Biochemist: The target is a bacterial PqqD family protein: MEVNLNPTEARVNIPGDVLFHELDGEAVLLNLQTGKYFGLDPMGTRIWQYLVEYGSPGTVYNKLLEEYDVDAERLRADLLALVDQLEAHGLIRLDPSLDNHESKA

The starting minibinder is: PTKPERYRRALENNKNILENLGGKGGEPSVKIMQIMLTLLEELLEYAEEVLEENPEDEEAKELIEEIKEHIRESREDIRRILQ

Modelled complex:
């Protein structure tokens, strides 16, 4: 099933129950609620860090496109697959509602 | 739930099972194994503190033994890969 992510409409929230440890570009996530460990290779680790920093899969996609001179469709598919896996395992929460801005208070 | 309660639930559910996300299925790298070992050692430290304050907690004793076994296995796996 393909999911159309609108870059400006999805917001990523990281539950406080997720621990992250990184070593030399690879990482492990621990879901404290389930006691399960999840490994991330270098690309997955970068995606996670960008999701934490920017909160928007669309922004992360654009940043990855700038860093990798690769097929945009493959990159999009890989990003969406990882986001789906992260959500399925309770490591992130996707909120499709958006507060379009106005100037921010 | 408070922070101690969340850690206790993680101890109770700890399977020492790692799933790789986003990449090809396959064996975890040595780095991934080392990170997982670090996380297991942190959980063990917490579990020992819980037991120290509540020595009659039999579930904590069992979890500590399971975590120690997982740590031993992880150290052995890392050693075999690095030889």
């Amino acid at each position: 099933m393909e999911v159309n992510l609108n870059p400006t409409e999805a917001r990523v929230n990281i539950p406080g129950d997720v621990l992250f440890h990184e070593l030399d570009g690879e990482a492990v996530l621990l879901n404290l609620q389930t006691g399960k460990y999840f490994g991330l290779d270098p690309m997955g680790t970068r995606i996670w860090q960008y999701l934490v920093e920017y909160g928007s899969p669309g922004t992360v996609y654009n940043k990855l496109l700038e860093e990798y001179d690769v097929d945009a469709e493959r990159l999009r598919a890989d990003l969406l697959a990882l986001v789906d896996q992260l959500e399925a395992h309770g490591l992130i929460r996707l909120d499709p509602s958006l507060d379009n801005h106005e100037s921010k208070a | 739930p408070t922070k101690p309660e969340r850690y206790r639930r993680a101890l109770e559910n700890n399977k020492n099972i790692l799933e790789n996300l986003g990449g090809k299925g396959g064996e975890p790298s040595v780095k991934i194994m080392q990170i997982m070992l670090t996380l297991l050692e942190e959980l063990l430290e917490y579990a020992e503190e819980v037991l120290e304050e509540n020595p009659e907690d039999e579930e904590a004793k069992e979890l500590i033994e399971e975590i120690k076994e997982h740590i031993r296995e992880s150290r052995e796996d890392i050693r075999r890969i690095l030889q």

Structural biologist: Every structure and every effect on binding here is a computational prediction, not a measurement.

Biochemist: The first trial makes Gln34→Lys/Thr38→Pro in the binder. What happens?

Structural biologist: In helix 2, Gln34 only grazes target Leu23, and Thr38 has no steady partner. The pair ranks higher and becomes the working design. Lys34 packs against target Leu23 and Pro38 against target His21, probably covering more of these strand residues with hydrocarbon. Helix 1 also rearranges its contacts: binder Ala10 and Asn13 engage target Tyr37, while Leu18 and Glu19 release it.

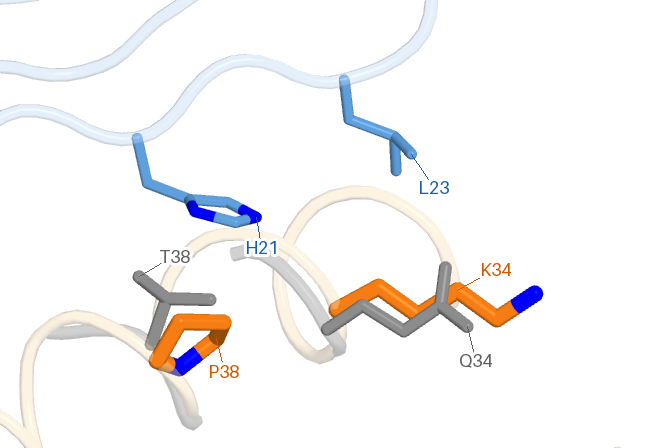
Gln34→Lys/Thr38→Pro beside target His21 and Leu23, with the old binder laid onto the new pose, old side chains gray, new ones orange and target residues blue. The close-ups each come from a single predicted structure, whose polar contacts are dashed; the text goes by what most predictions agree on, which may be fewer bonds.

Biochemist: And Glu56→Asp/Ile81→Ala?

Structural biologist: Neither Glu56, in a loop, nor Ile81, in helix 3, keeps contact with the target. The mutations are predicted to improve binding and are carried forward. The new residues have no steady partners either, so contacts don't explain the gain.

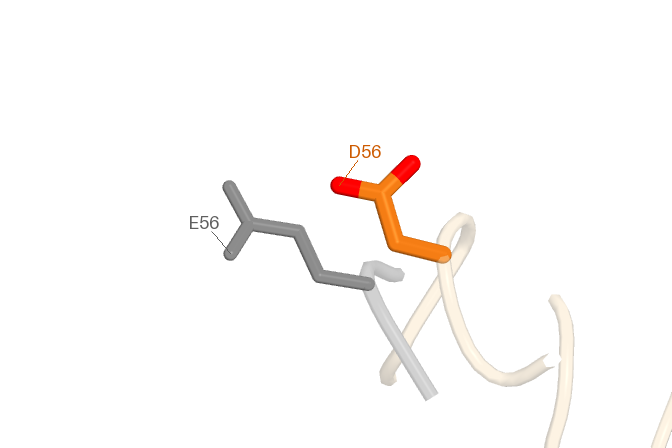
Glu56→Asp, with no target residue near enough to draw.

Biochemist: What about Arg6→Tyr/Lys31→Arg?

Structural biologist: Arg6, in helix 1, packs against and hydrogen-bonds to target Gln33. Lys31, in helix 2, lies against target Glu26 and forms a salt bridge with it. This variant ranks lower. Tyr6 keeps only the packing and Arg31 only the salt bridge, so either loss could matter.

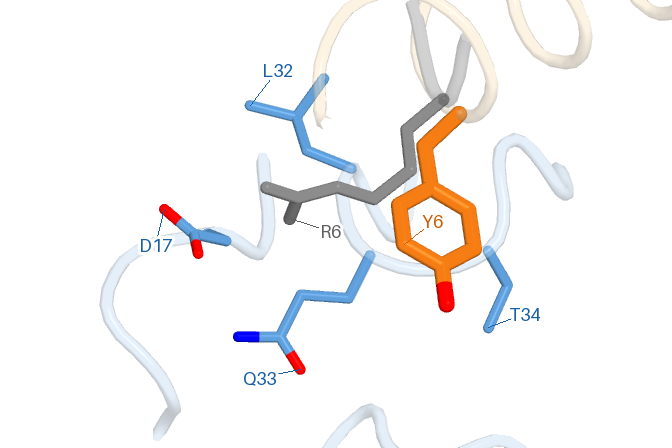
Arg6→Tyr with target Asp17, Leu32, Gln33 and Thr34.

Biochemist: How does Asn13→Lys/Tyr46→Asn fare?

Structural biologist: Asn13 hydrogen-bonds to the target's Gly35 backbone and rests on its Tyr37, while Tyr46, in helix 2, covers target Leu19 and Leu32. The change is expected to reduce affinity sharply. Lys13 merely brushes target Gly35 and Lys36, and Asn46 hardly reaches the leucines, likely costing both a polar anchor and nonpolar cover.

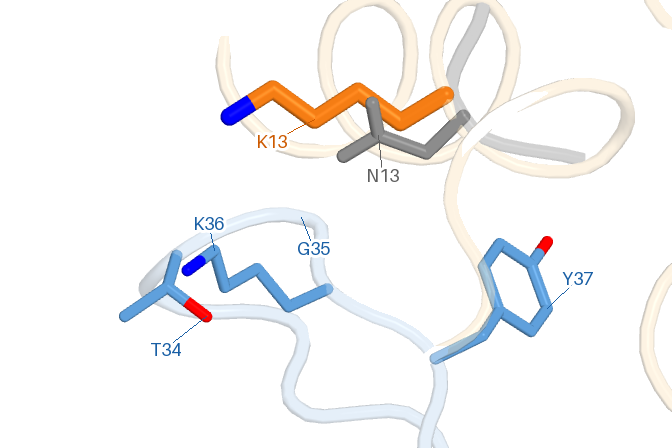
Asn13→Lys with target Thr34, Gly35, Lys36 and Tyr37.

Biochemist: And Arg6→Tyr/Asn14→Gln?

Structural biologist: Arg6 bonds to target Gln33; Asn14, also in helix 1, hydrogen-bonds to and packs against target Tyr37. This ranks far lower. Tyr6 again loses its hydrogen bond, but Gln14 preserves the asparagine's interactions, leaving the size of the drop unexplained.

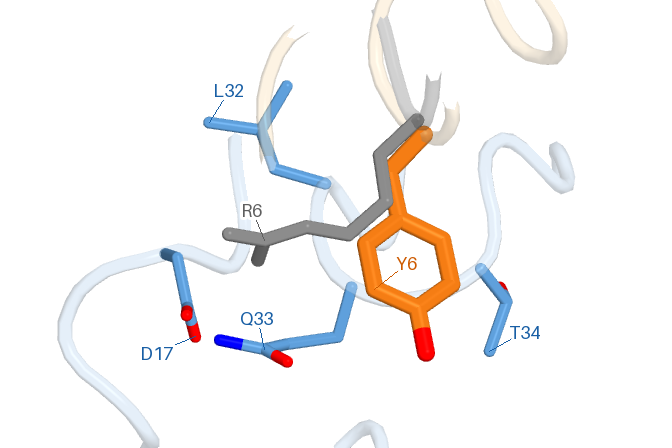
Arg6→Tyr near target Asp17, Leu32, Gln33 and Thr34.

Biochemist: What does Pro1→Met/Met36→Ala do?

Structural biologist: Pro1 has no lasting target contact, whereas Met36, in helix 2, leans on target Tyr37. The pair is computed to be strongly unfavorable, and the binder can't be placed reliably. Alanine may leave a gap beside that ring, though its effect isn't isolated.

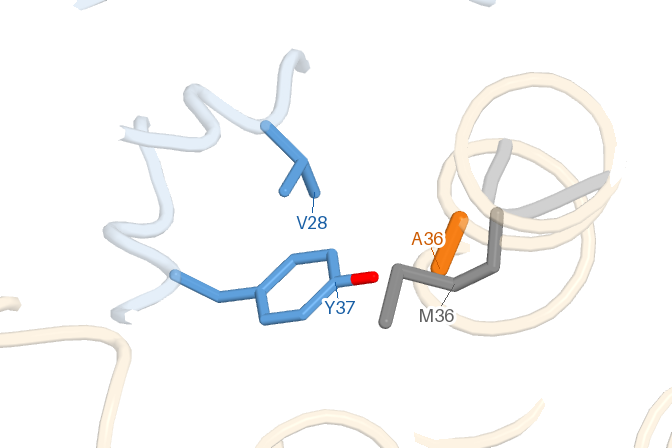
Met36→Ala with target Val28 and Tyr37.

Biochemist: Next, Ala10→Met/Ile32→Gln?

Structural biologist: Ala10 nestles against target Leu30 and Gly35, its backbone hydrogen-bonded to target Tyr37. Ile32, in helix 2, skims target Val28. The mutations are predicted to impair binding severely. No dependable arrangement emerges; methionine may be too large for the alanine's space.

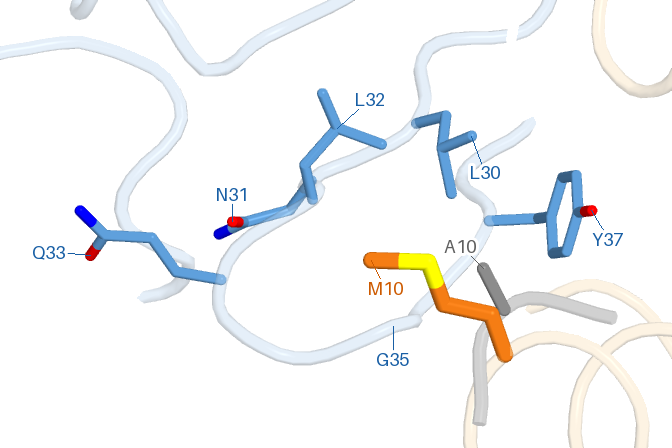
Ala10→Met among target Leu30, Asn31, Leu32, Gln33, Gly35 and Tyr37.

Biochemist: What about Asn13→Phe/Leu43→Met?

Structural biologist: Asn13 holds target Gly35 and Tyr37; Leu43, in helix 2, just reaches target Leu32. The variant ranks far lower. Met43 packs against that leucine and Phe13 against the tyrosine, but phenylalanine cannot make the hydrogen bond to the glycine's backbone. Binder Asn14 also loses target Tyr37, and Lys34 loses target Leu23, so the losses seem to outweigh the added packing.

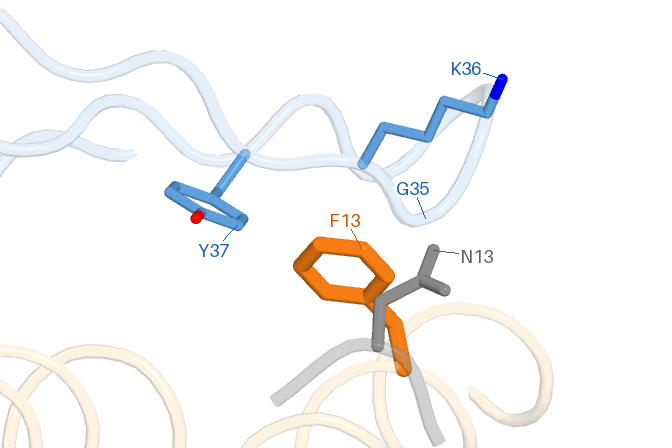
Asn13→Phe with target Gly35, Lys36 and Tyr37.

Biochemist: And Arg6→Phe/Ala10→Phe?

Structural biologist: Arg6 meets target Gln33, and Ala10 sits against target Leu30 and Gly35. Affinity is expected to fall steeply, and the complex is too uncertain to read contacts from. The rings could hold helix 1 away from the target.

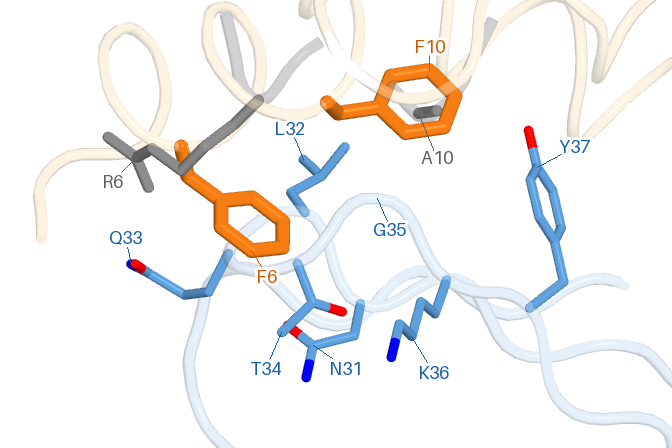
Arg6→Phe/Ala10→Phe laid onto the earlier pose, with target Asn31 through Tyr37.

Biochemist: How about Leu43→Lys/Tyr46→Glu?

Structural biologist: Leu43 grazes target Leu32, which Tyr46 covers along with target Leu19. This is computed to be highly unfavorable. The binder docks differently, with Lys43 against target Leu19 and Glu46 lacking a steady partner. A carboxylate probably suits neither the leucines nor nearby target Asp17.

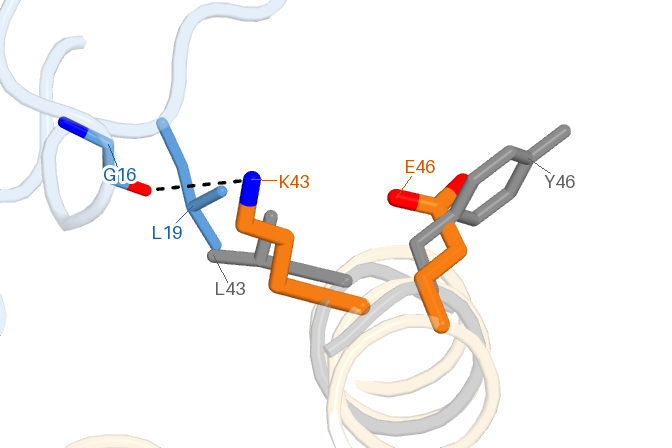
Leu43→Lys/Tyr46→Glu with target Gly16 and Leu19, the old binder laid onto the new pose.

Biochemist: What comes of Leu39→Gln/Glu42→Lys?

Structural biologist: From helix 2, Leu39 fits among target Leu19, Phe20, His21, Val28 and Tyr37, and Glu42 rests on target Leu19. The pair ranks far lower, with no trustworthy placement. Burying an amide in that largely nonpolar patch is plausibly costly, though the charge reversal may contribute.

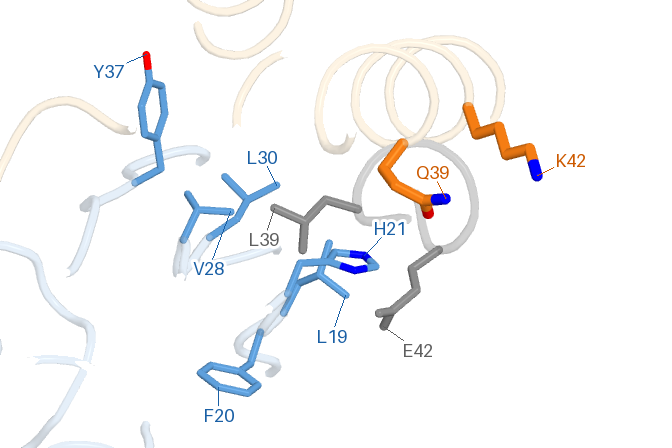
Leu39→Gln/Glu42→Lys with target Leu19, Phe20, His21, Val28, Leu30 and Tyr37.

Biochemist: And Ala10→Tyr/Tyr46→Met?

Structural biologist: Ala10 lies against target Leu30 and Gly35, Tyr46 against target Leu19 and Leu32. The change is predicted to impair binding greatly. The binder shifts: Tyr10 moves onto target Leu32, and Met46 scarcely meets the leucines. Binder Glu42 gains a hydrogen bond to target His21, but Arg6 and Tyr7 lose target Gln33 and Leu32. Bulk at position 10 may displace helix 1.

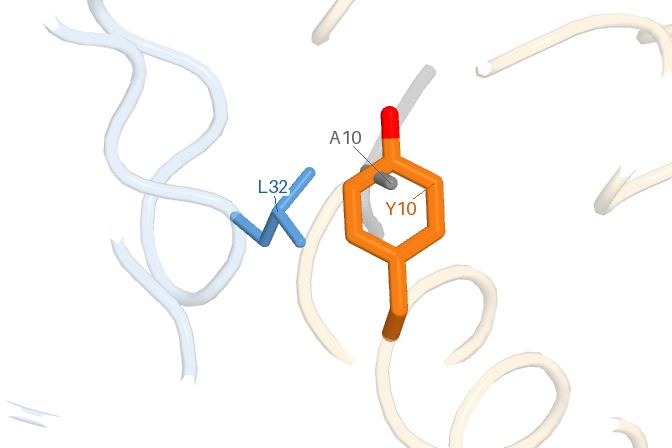
Ala10→Tyr with target Leu32, the old binder laid onto the new pose.

Biochemist: What about Ala10→Val/Leu39→Gln?

Structural biologist: Ala10 and Leu39 both meet target Tyr37 and its strand neighbors. This variant ranks far lower, and its docking is unresolved. Even valine may crowd position 10, but Leu39→Gln, shared with an earlier large drop, could suffice.

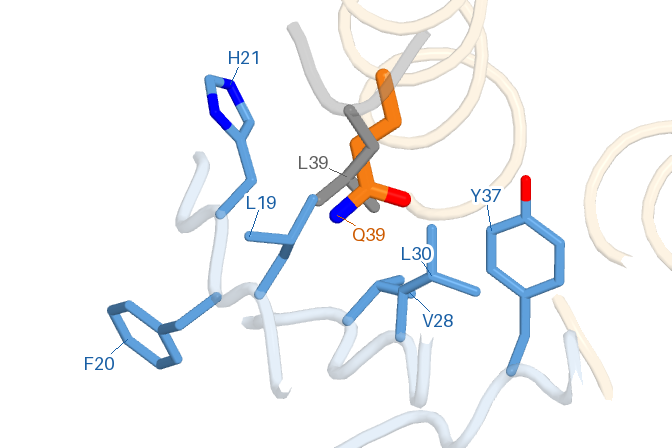
Leu39→Gln among target Leu19, Phe20, His21, Val28, Leu30 and Tyr37.

Biochemist: And Asn13→His/Asn14→Asp?

Structural biologist: These asparagines hydrogen-bond to target Gly35 and Tyr37, respectively. Replacing them is computed to be very unfavorable, with no reliable structure. Histidine may miss the backbone bond, and aspartate may bring charge into a partly buried site.

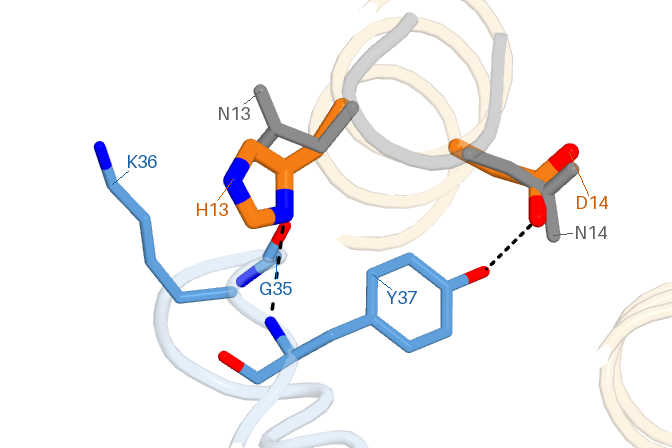
Asn13→His/Asn14→Asp with target Gly35, Lys36 and Tyr37.

Biochemist: How does Arg6→Leu/Ala10→Phe do?

Structural biologist: Arg6 bonds to target Gln33, and Ala10 tucks against target Leu30 and Gly35. The pair is expected to reduce affinity greatly, and the binder's position is uncertain. Leucine's side chain cannot hydrogen-bond, and crowding at position 10 is again plausible.

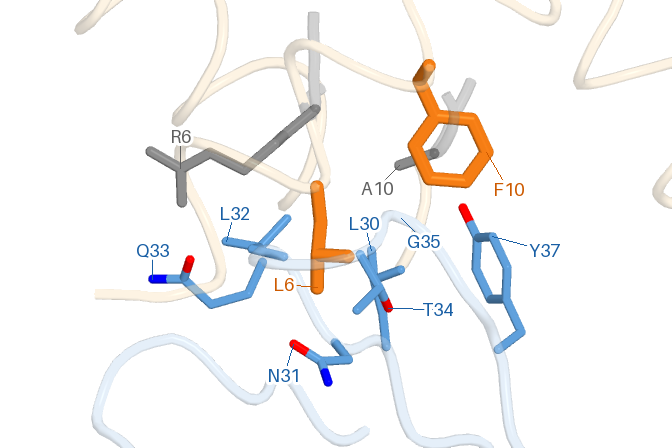
Arg6→Leu/Ala10→Phe laid onto the earlier pose, with target Leu30 through Gly35 and Tyr37.

Biochemist: What about Ser29→Ala/Tyr46→Arg?

Structural biologist: Ser29, in helix 2, has no steady partner in the working design; Tyr46 covers target Leu19 and Leu32. The pair is predicted to improve binding and joins the working design. Arg46 still packs against target Leu32 and adds a salt bridge to target Asp17, while binder Lys31 gains packing with target Asp24. Arginine's long stem and positive tip likely suit this mixed surface, although Ala29, without steady contact, may help indirectly.

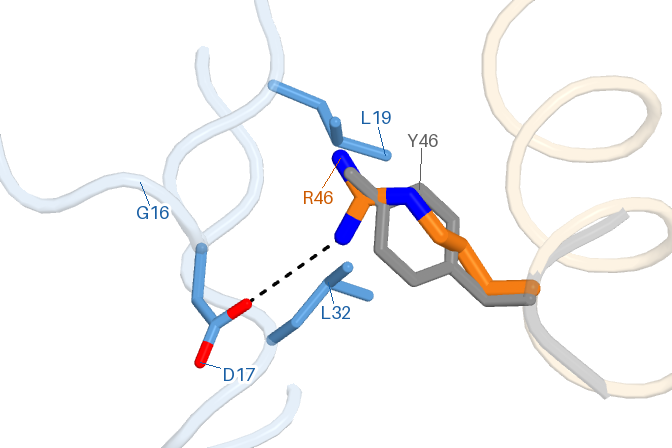
Tyr46→Arg with target Gly16, Asp17, Leu19 and Leu32.

Biochemist: And Asn14→His/Lys24→Ala?

Structural biologist: Asn14 bonds to and rests on target Tyr37; the binder's loop residue Lys24 has no stable contact. The variant ranks about the same, so the working design stays. His14 keeps the packing without the hydrogen bond, and binder Ile35 picks up target Glu26. That bond may therefore be dispensable.

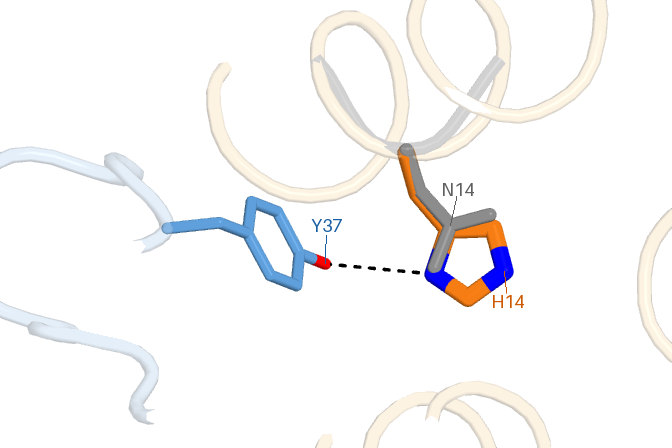
Asn14→His with target Tyr37.

Biochemist: What does Ile17→His/Lys31→Leu do?

Structural biologist: Ile17, in helix 1, touches target Tyr37. Lys31 lies along target Leu23, Asp24 and Glu26, hydrogen-bonding to the aspartate's backbone and pairing with the glutamate's charge. Predicted binding is essentially unchanged, and the mutations aren't kept. Leu31 retains only the packing, and His17 just brushes the tyrosine. Binder Leu18 gains target Val28, Tyr37 and Phe38, perhaps compensating.

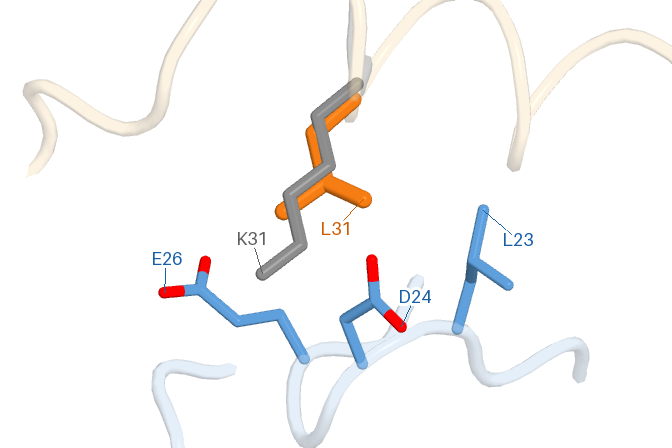
Lys31→Leu with target Leu23, Asp24 and Glu26.

Biochemist: Which design is best overall?

Structural biologist: The one carrying Ser29→Ala/Gln34→Lys/Thr38→Pro/Tyr46→Arg/Glu56→Asp/Ile81→Ala. It ranks far higher than the start, with a confidently predicted interface: PTKPERYRRALENNKNILENLGGKGGEPAVKIMKIMLPLLEELLERAEEVLEENPDDEEAKELIEEIKEHIRESREDIRRALQ

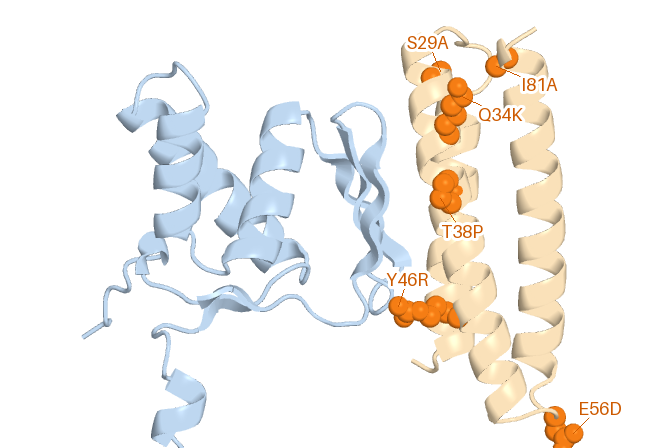
The whole final complex, with the target pale blue, the binder pale orange and side chains that differ from the start as orange spheres.

Biochemist: So what does this target want from a binder?

Structural biologist: The mutations come in pairs, so individual preferences are inferences. The predictions favor two helices meeting around target Tyr37. On binder helix 1, they favor a small alanine at 10, asparagine at 13 for the target's Gly35 backbone, and arginine at 6 for target Gln33. Position 14 needs to pack against the tyrosine, apparently as asparagine or histidine.

On helix 2, they favor nonpolar Ile35, Met36 and Leu39 over the target's strands, with Lys34 and Pro38 covering target Leu23 and His21. Position 31 seems to accept lysine or leucine, which both maintain packing, and arginine at 46 serves both target Leu32 and Asp17.

The predictions argue against enlarging binder Ala10, replacing Asn13 or Arg6, trimming Met36, making Leu39 polar, or putting a short polar or acidic side chain at 46.